Substitutions in a minibinder against a bacterial ATPase

The target is a bacterial ATPase, or possibly one domain of it: MKDRTIHITREFDTPHELVFDAFTAPEKISQWWGPNGFTTTTKSMEFNVGGEWIFTMHGPDGTYYPNRVVYTEIKHPELLKYDHFAGYKKDGKPPHFKQTITFEEVNGKTKVEMNLLFPTPKKRHEAAEFGAIEGGHQTLSRLAEFLEKNNSTDNH

The starting design is a minibinder of 71 residues: MRLAVEVEKDGDDYILRIYRMAPDAPPGGPRTFIAKVRVTVDDLRRAAREIEPENFYEIVAYIAKQVAARQ

Folding the sequences together gives this model.
């Protein structure tokens, strides 16, 4: 299955509960989700197994992209799995990819590993060809910026 | 022109469902269907060579705008 997978990893200077929590609420994930130049708005979010995150990605050119995520496994604060679909509503089509995200804490820092599983090696290689690896790194960089902004700590 | 684009896989190809949005419509608001187009990987590569995109969505937006302009 390695030839169907894109693997993206990044370390954060934030405890893994806080990194995980950035994915769990619409007011948080909407602030950072997406490649550079995109903004995200949430239509609805039920953060539980079988629940859906229905959202819109707004491209820098003004184009909208309806998206839907269905959560398949949640192990707070170390594991998140979901299926990623196009469009707002279920249409019986298979997901674009399946996502596994792990959050491993070592010495107060968090290693995040994102694993995108595609239906075939051909689809994995096409996703990589069209920028999925760079987009994933951009998304994690924006997560890092969000965490730094929202976890800035002043000594009193 | 504000477009909404749903990208669906259909075998080896991609299906773009392209909608026009009112300028002031909220996300998920009313939208008018414009077109459904089949896009092959070769179509994506051709567009990518022309615009040198940073990501998949940039290619999709380019194709969707070309399609919408011809309607």
């Amino acid at each position: 299955m390695k030839d169907r997978t894109i693997h993206i990893t990044r370390e954060f200077d934030t405890p893994h509960e806080l990194v995980f929590d950035a994915f769990t609420a619409p007011e948080k994930i909407s602030q950072w989700w997406g490649p550079n130049g995109f903004t995200t708005t949430t239509k609805s979010m039920e953060f539980n197994v079988g629940g859906e995150w229905i959202f819109t990605m707004h491209g820098p050119d003004g184009t909208y992209y309806p998206n839907r995520v269905v959560y398949t496994e949640i192990k707070h604060p170390e594991l998140l799995k979901y299926d990623h679909f196009a469009g707002y509503k279920k249409d019986g089509k298979p997901p674009h990819f399946k996502q596994t995200i792990t959050f491993e804490e070592v010495n107060g820092k968090t290693k995040v590993e994102m694993n995108l599983l595609f239906p075939t090696p051909k689809k994995r290689h096409e996703a990589a060809e069209f920028g999925a690896i760079e987009g994933g790194h951009q998304t994690l960089s924006r997560l890092a910026e969000f965490l730094e902004k929202n976890n800035s700590t002043d000594n009193h | 022109m504000r477009l909404a684009v749903e990208v669906e896989k259909d075998g080896d190809d991609y299906i773009l469902r392209i909608y026009r949005m009112a300028p002031d419509a909220p996300p998920g608001g009313p939208r008018t269907f414009i077109a459904k187009v089949r896009v092959t990987v070769d179509d994506l590569r051709r567009a990518a060579r022309e615009i040198e995109p940073e990501n998949f969505y940039e290619i999709v937006a380019y194709i969707a705008k070309q399609v919408a302009a011809r309607q």

All structures and binding effects described here are computed predictions, not measurements.

The first variant changes binder Glu54 to Asp, in a loop, and its predicted affinity is much higher. Glu54 only grazes target Gly131 and Gln138, and Asp54, with the same charge on a shorter side chain, makes no consistent contact with the target. Elsewhere, binder Lys65 stops packing against target Asp61 but keeps their salt bridge. These contacts do not explain the gain, although aspartate often suits turns and may help the loop hold its shape. This variant becomes the parent sequence.

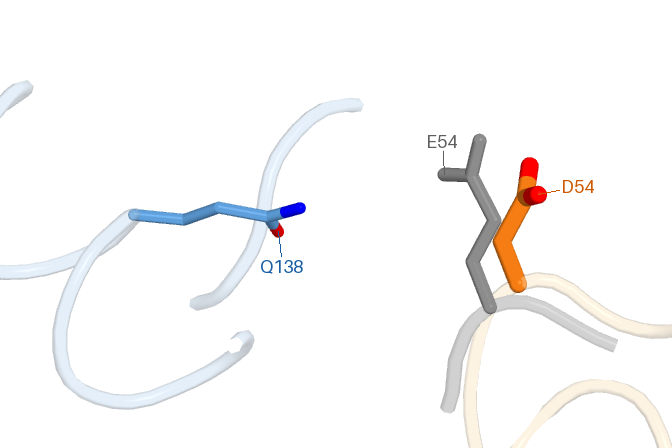
Glu54 to Asp near target Gln138, with the old side chain in gray, the new one in orange and the target in blue. These views use one predicted model apiece and draw its polar contacts as dashes; the description keeps to bonds found in a majority of the models.

Val5 to Trp, in the binder's first strand, is predicted to be strongly deleterious. Val5 makes a main-chain hydrogen bond with the backbone of target Tyr64, while its side chain rests against target Tyr65. With tryptophan, the binder can no longer be placed reliably on the target. Valine favors strand geometry, and the much larger indole probably cannot fit while the two backbones stay paired. The parent sequence keeps Val5.

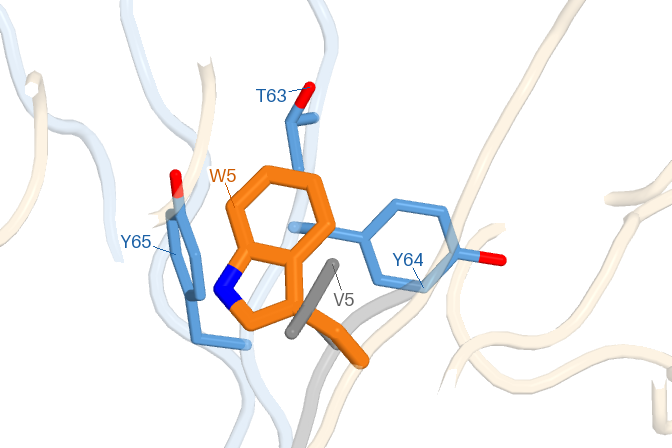
Val5 to Trp, laid onto the parent's pose, with target Thr63, Tyr64 and Tyr65.

Further along that strand, Val7 to Met is expected to give a much weaker binder. The backbone of Val7 hydrogen bonds to target His96, whereas the variant has no well-defined binding mode. Methionine has the same backbone groups, so the effect may be indirect: a long, flexible side chain could support the strand less well than a beta-branched one. The substitution is dropped.

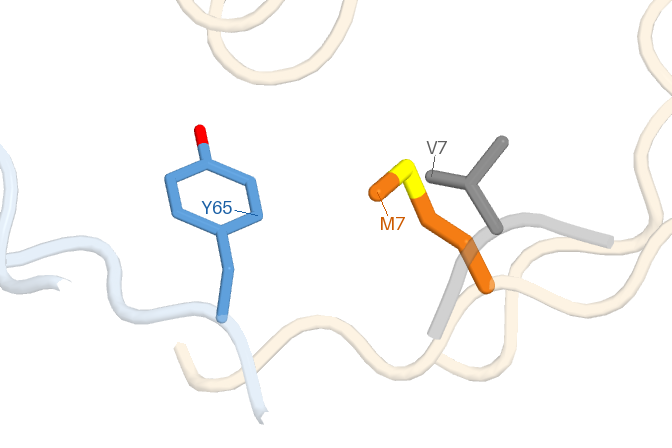
Val7 to Met, shown with target Tyr65.

In the binder's second strand, Tyr14 to Gln is far inferior by the score. Tyr14 hydrogen bonds to Glu126 on a target helix, and with glutamine the modelled complex becomes too uncertain to read contacts from. Glutamine can also donate a hydrogen bond, but it is shorter and more flexible, so it may fail to reach the carboxylate. Tyr14 stays.

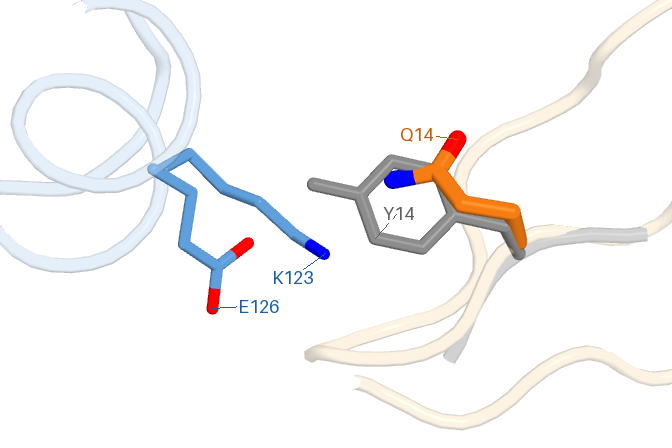
Tyr14 to Gln, superimposed on the parent's pose, with target Lys123 and Glu126.

Changing Phe56 to Ile, in the binder's second helix, lowers predicted affinity sharply. Phe56 both packs against target Phe130 and shares a backbone hydrogen bond with it. The isoleucine variant has no dependable docking arrangement. Since isoleucine is also hydrophobic, the result suggests that the size or flat shape of the ring matters here. The parent sequence is unchanged.

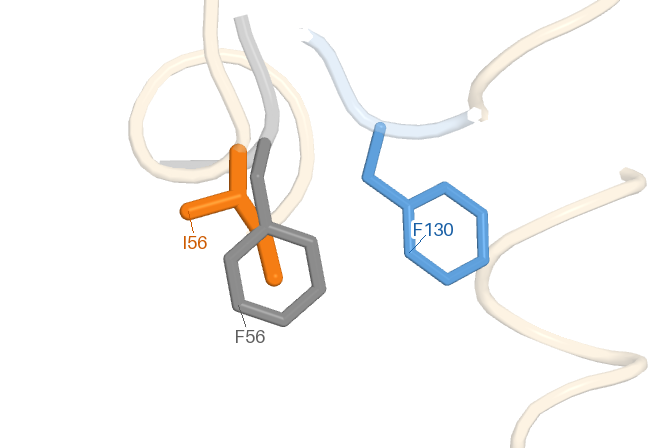
Phe56 to Ile beside target Phe130.

Val41 to Arg, in the binder's first helix, is predicted to be highly deleterious. Val41 sits against target Glu126, and with arginine the binder's position on the target is unresolved. A positive charge might look attractive near target Glu126 and Glu129, but binder Arg45 already pairs with Glu129. Another arginine may crowd this spot or repel its neighbor. Valine is retained.

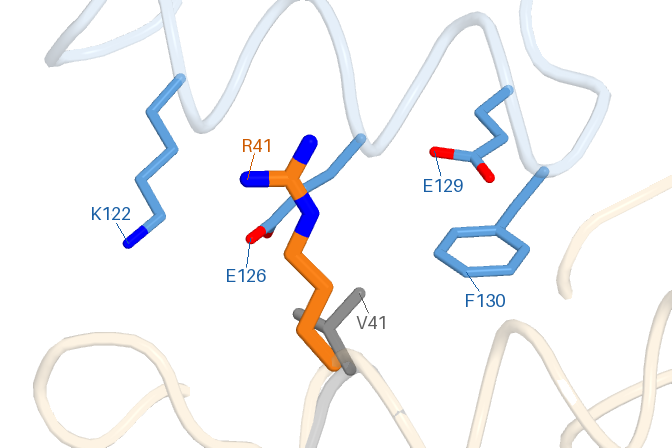
Val41 to Arg with target Lys122, Glu126, Glu129 and Phe130.

Back in the second strand, binder Tyr14 to Phe gives much lower predicted affinity. Phenylalanine keeps the ring but lacks the hydroxyl that bonds to target Glu126, and no trustworthy complex emerges. Taken with the glutamine variant, this suggests that neither a polar group nor a ring is enough alone. The position seems to need a donor held at tyrosine's reach, and the parent sequence keeps it.

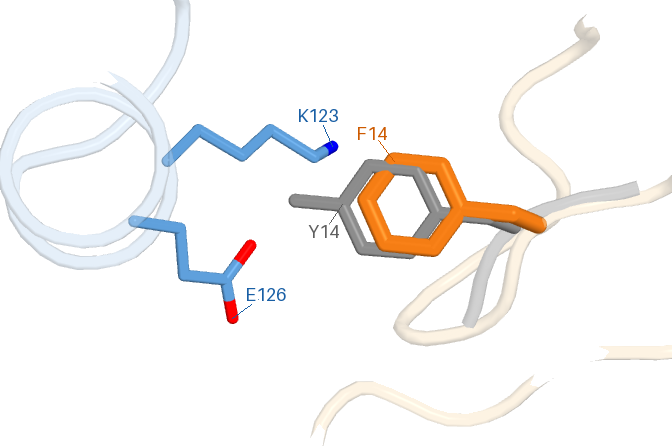
Tyr14 to Phe with target Lys123 and Glu126.

With Met21 to Lys, also in the second strand, the design is expected to be a far weaker binder. Met21 lies against target Tyr64, a favorable kind of pairing between a thioether and an aromatic ring. The lysine variant cannot be docked with any certainty. Lysine is similarly long and unbranched, so the likely problem is the cost of bringing a charge into a nonpolar contact. It is not carried forward.

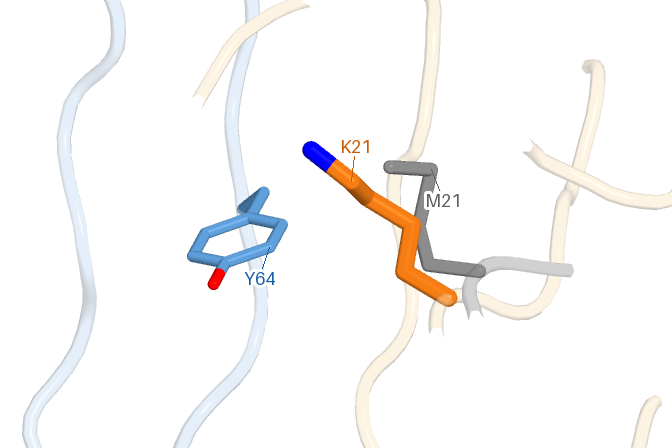
Met21 to Lys next to target Tyr64.

Lys65 to Met, in the binder's second helix, is markedly inferior by the score. Lys65 forms a salt bridge with Asp61 in a target loop. Methionine has no charge to offer that aspartate, and the variant's binding mode is uncertain. The ion pair plausibly helps fix this helix against the target. Lys65 remains in the parent sequence.

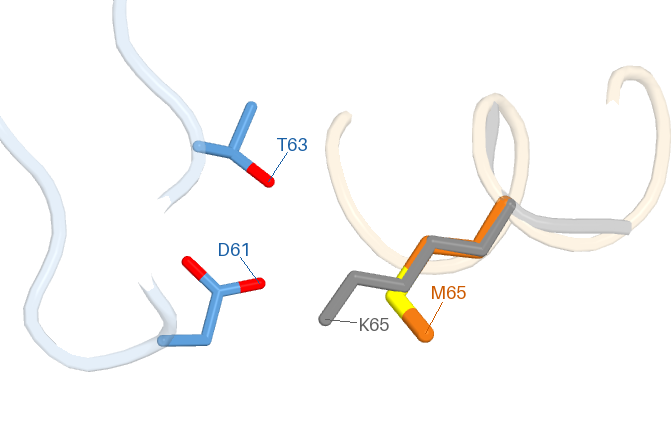
Lys65 to Met, overlaid on the parent's pose, with target Asp61 and Thr63.

Predicted affinity falls steeply when binder Val5 is changed to Lys. Where valine pairs the first strand with target Tyr64 and leans on target Tyr65, lysine leaves no credible model of the complex. A large aromatic and a flexible cation have now both fared badly here, which points to a need for a compact, strand-favoring side chain. The substitution is discarded.

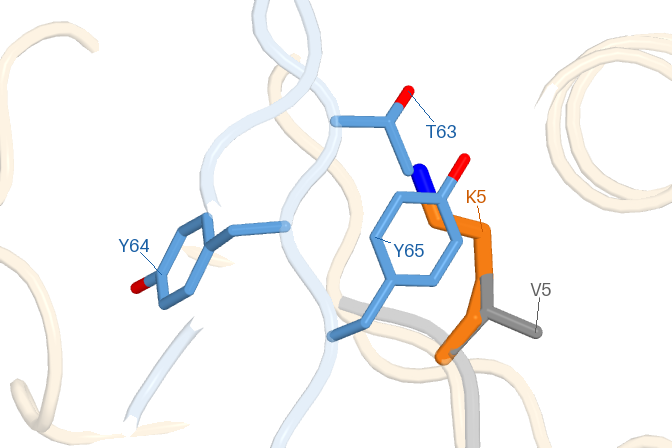
Val5 to Lys, placed on the parent's pose, with target Thr63, Tyr64 and Tyr65.

Tyr57 to Gln, in the binder's second helix, is predicted to be severely deleterious. Tyr57 nestles among target Phe38, Met57 and Tyr65, and its backbone hydrogen bonds to that same Tyr65. With glutamine, the binder has no clear position on the target. A smaller, polar amide probably cannot cover this hydrophobic patch as a ring does. The tyrosine is kept.

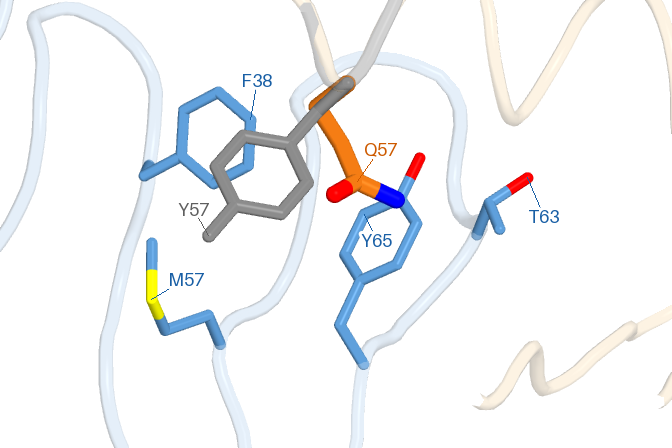
Tyr57 to Gln, laid onto the parent's pose, with target Phe38, Met57, Thr63 and Tyr65.

In the first helix, binder Leu44 to Tyr is expected to weaken binding greatly. Leu44 contacts target Phe130, as do binder Arg45, Phe56 and Ile59, while the variant gives no reliable picture of the interface. With so many side chains gathered around one ring, there may be no room for a bigger, stiffer residue with a polar tip. Leu44 stays.

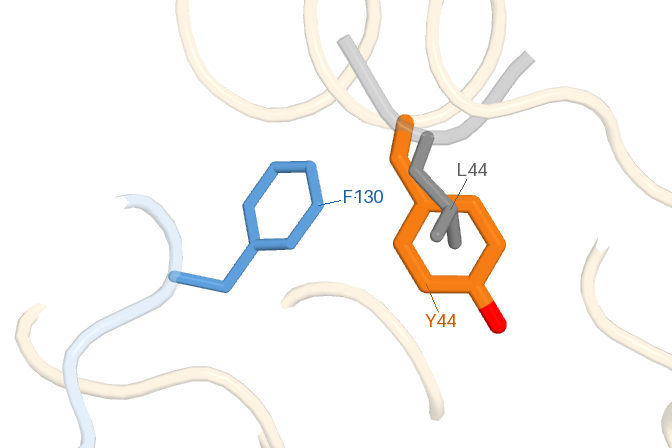
Leu44 to Tyr beside target Phe130.

Met21 to Ile, in the binder's second strand, is inferior by the score, though less drastically than lysine at this position. Ile21 still packs against target Tyr64, as methionine does, so the contacts alone do not explain the drop. One reading is that a nonpolar side chain preserves the contact, but the longer, more flexible methionine fits the ring better. The parent sequence retains Met21.

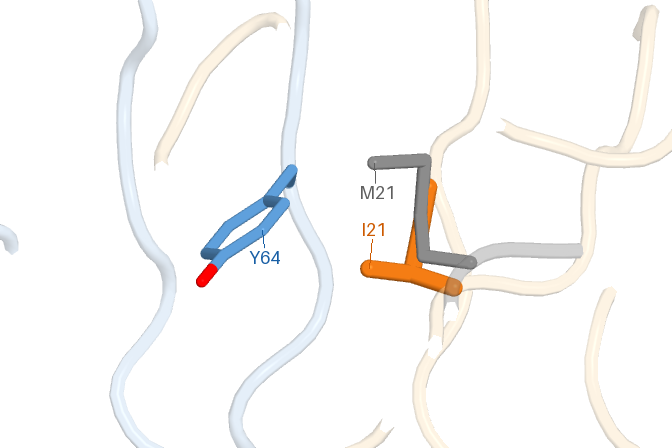
Met21 to Ile next to target Tyr64.

Phe56 to Ser, in the second helix, leaves the binder with far lower predicted affinity. Serine removes the ring that meets target Phe130, and the binding mode becomes indeterminate. In principle both serine and isoleucine could keep the backbone hydrogen bond, so their shared result suggests that the aromatic side chain is what holds this region in place. Phe56 is kept.

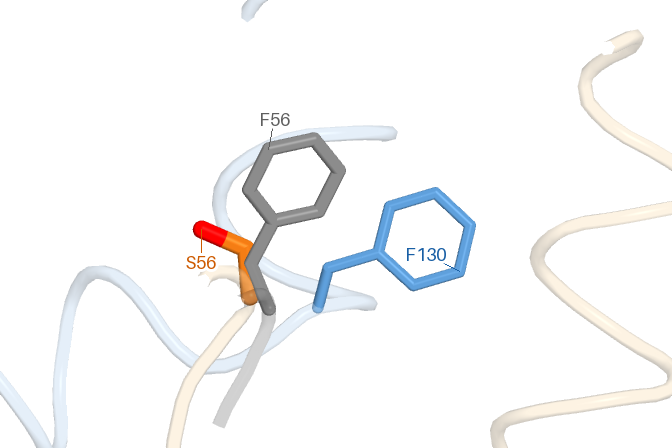
Phe56 to Ser with target Phe130.

Lys9 to Ser, in the binder's first strand, is predicted to be beneficial. Lys9 lies against target His96 and Lys123, whereas Ser9 only brushes them. The salt bridge between binder Asp12 and target Lys122 also disappears, so the gain comes despite lost contacts. A reasonable inference is that removing a positive charge beside target Lys123 relieves repulsion. This variant, carrying Asp54 and Ser9, is the new parent sequence.

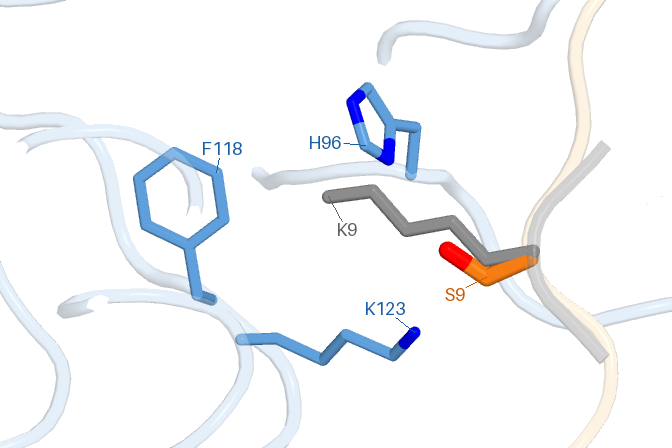
Lys9 to Ser with target His96, Phe118 and Lys123.

Ala61 to Trp, in the second helix, is expected to make a much weaker binder. Binder Ala61 makes only glancing contact with target Asp61, Thr63 and Tyr65, and with tryptophan no convincing complex is modelled. Light contact need not mean there is a cavity to fill: the indole may wedge the helix away from the target. Alanine stays.

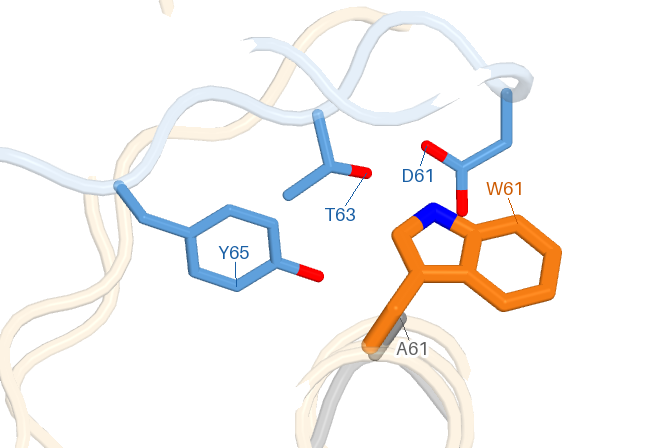
Ala61 to Trp with target Asp61, Thr63 and Tyr65.

Ala4 to Ser, in the binder's first strand, is far superior by the score. Ala4 just skims target Tyr64, and Ser4 is similarly light against target Tyr64 and Pro66. New packing appears elsewhere, between binder Pro27 and target Tyr64 and between binder Arg31 and target Tyr88. Serine's own contacts do not account for the gain, but it may subtly shift the binder's sheet so that other residues settle closer. The substitution is kept.

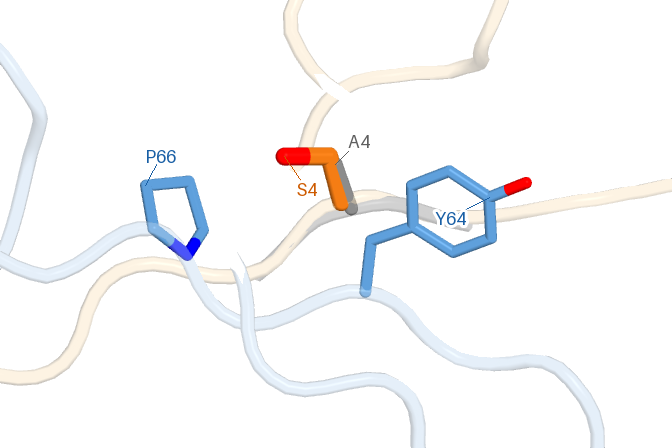
Ala4 to Ser with target Tyr64 and Pro66.

The best design overall combines Ala4 to Ser, Lys9 to Ser and Glu54 to Asp. Its predicted affinity is much higher than that of the starting design, and its interface is modelled with confidence. Its sequence is: MRLSVEVESDGDDYILRIYRMAPDAPPGGPRTFIAKVRVTVDDLRRAAREIEPDNFYEIVAYIAKQVAARQ

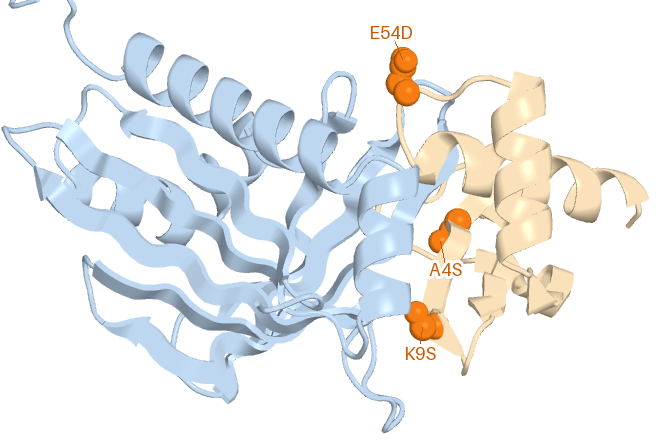
The final complex, with the target in pale blue, the binder in pale orange and the substituted side chains Ser4, Ser9 and Asp54 as orange spheres.

Against this target, the predictions favor a binder that combines strand pairing with well-fitted hydrophobic contacts. Binder Leu3 and Val5 pair with the backbone of target Tyr64, and the backbone of binder Val7 bonds to target His96, with compact valine preferred at positions 5 and 7. Binder position 21 does best with a flexible, nonpolar methionine against target Tyr64. Aromatic rings are favored at binder position 56, against target Phe130, and at 57, against target Phe38, Met57 and Tyr65, while modest aliphatic side chains suit binder positions 41 and 44. The polar links to preserve are binder Tyr14 to target Glu126 and binder Lys65 to target Asp61.

The predictions disfavor extra bulk at binder positions 5, 44 and 61, positive charge at 5, 21 and 41, and loss of the rings at 56 and 57, the hydroxyl at 14 or the charge at 65. The predicted gains all come from small polar residues that make limited contact themselves: serine at 4, aspartate at 54, and serine in place of lysine at 9, beside target Lys123.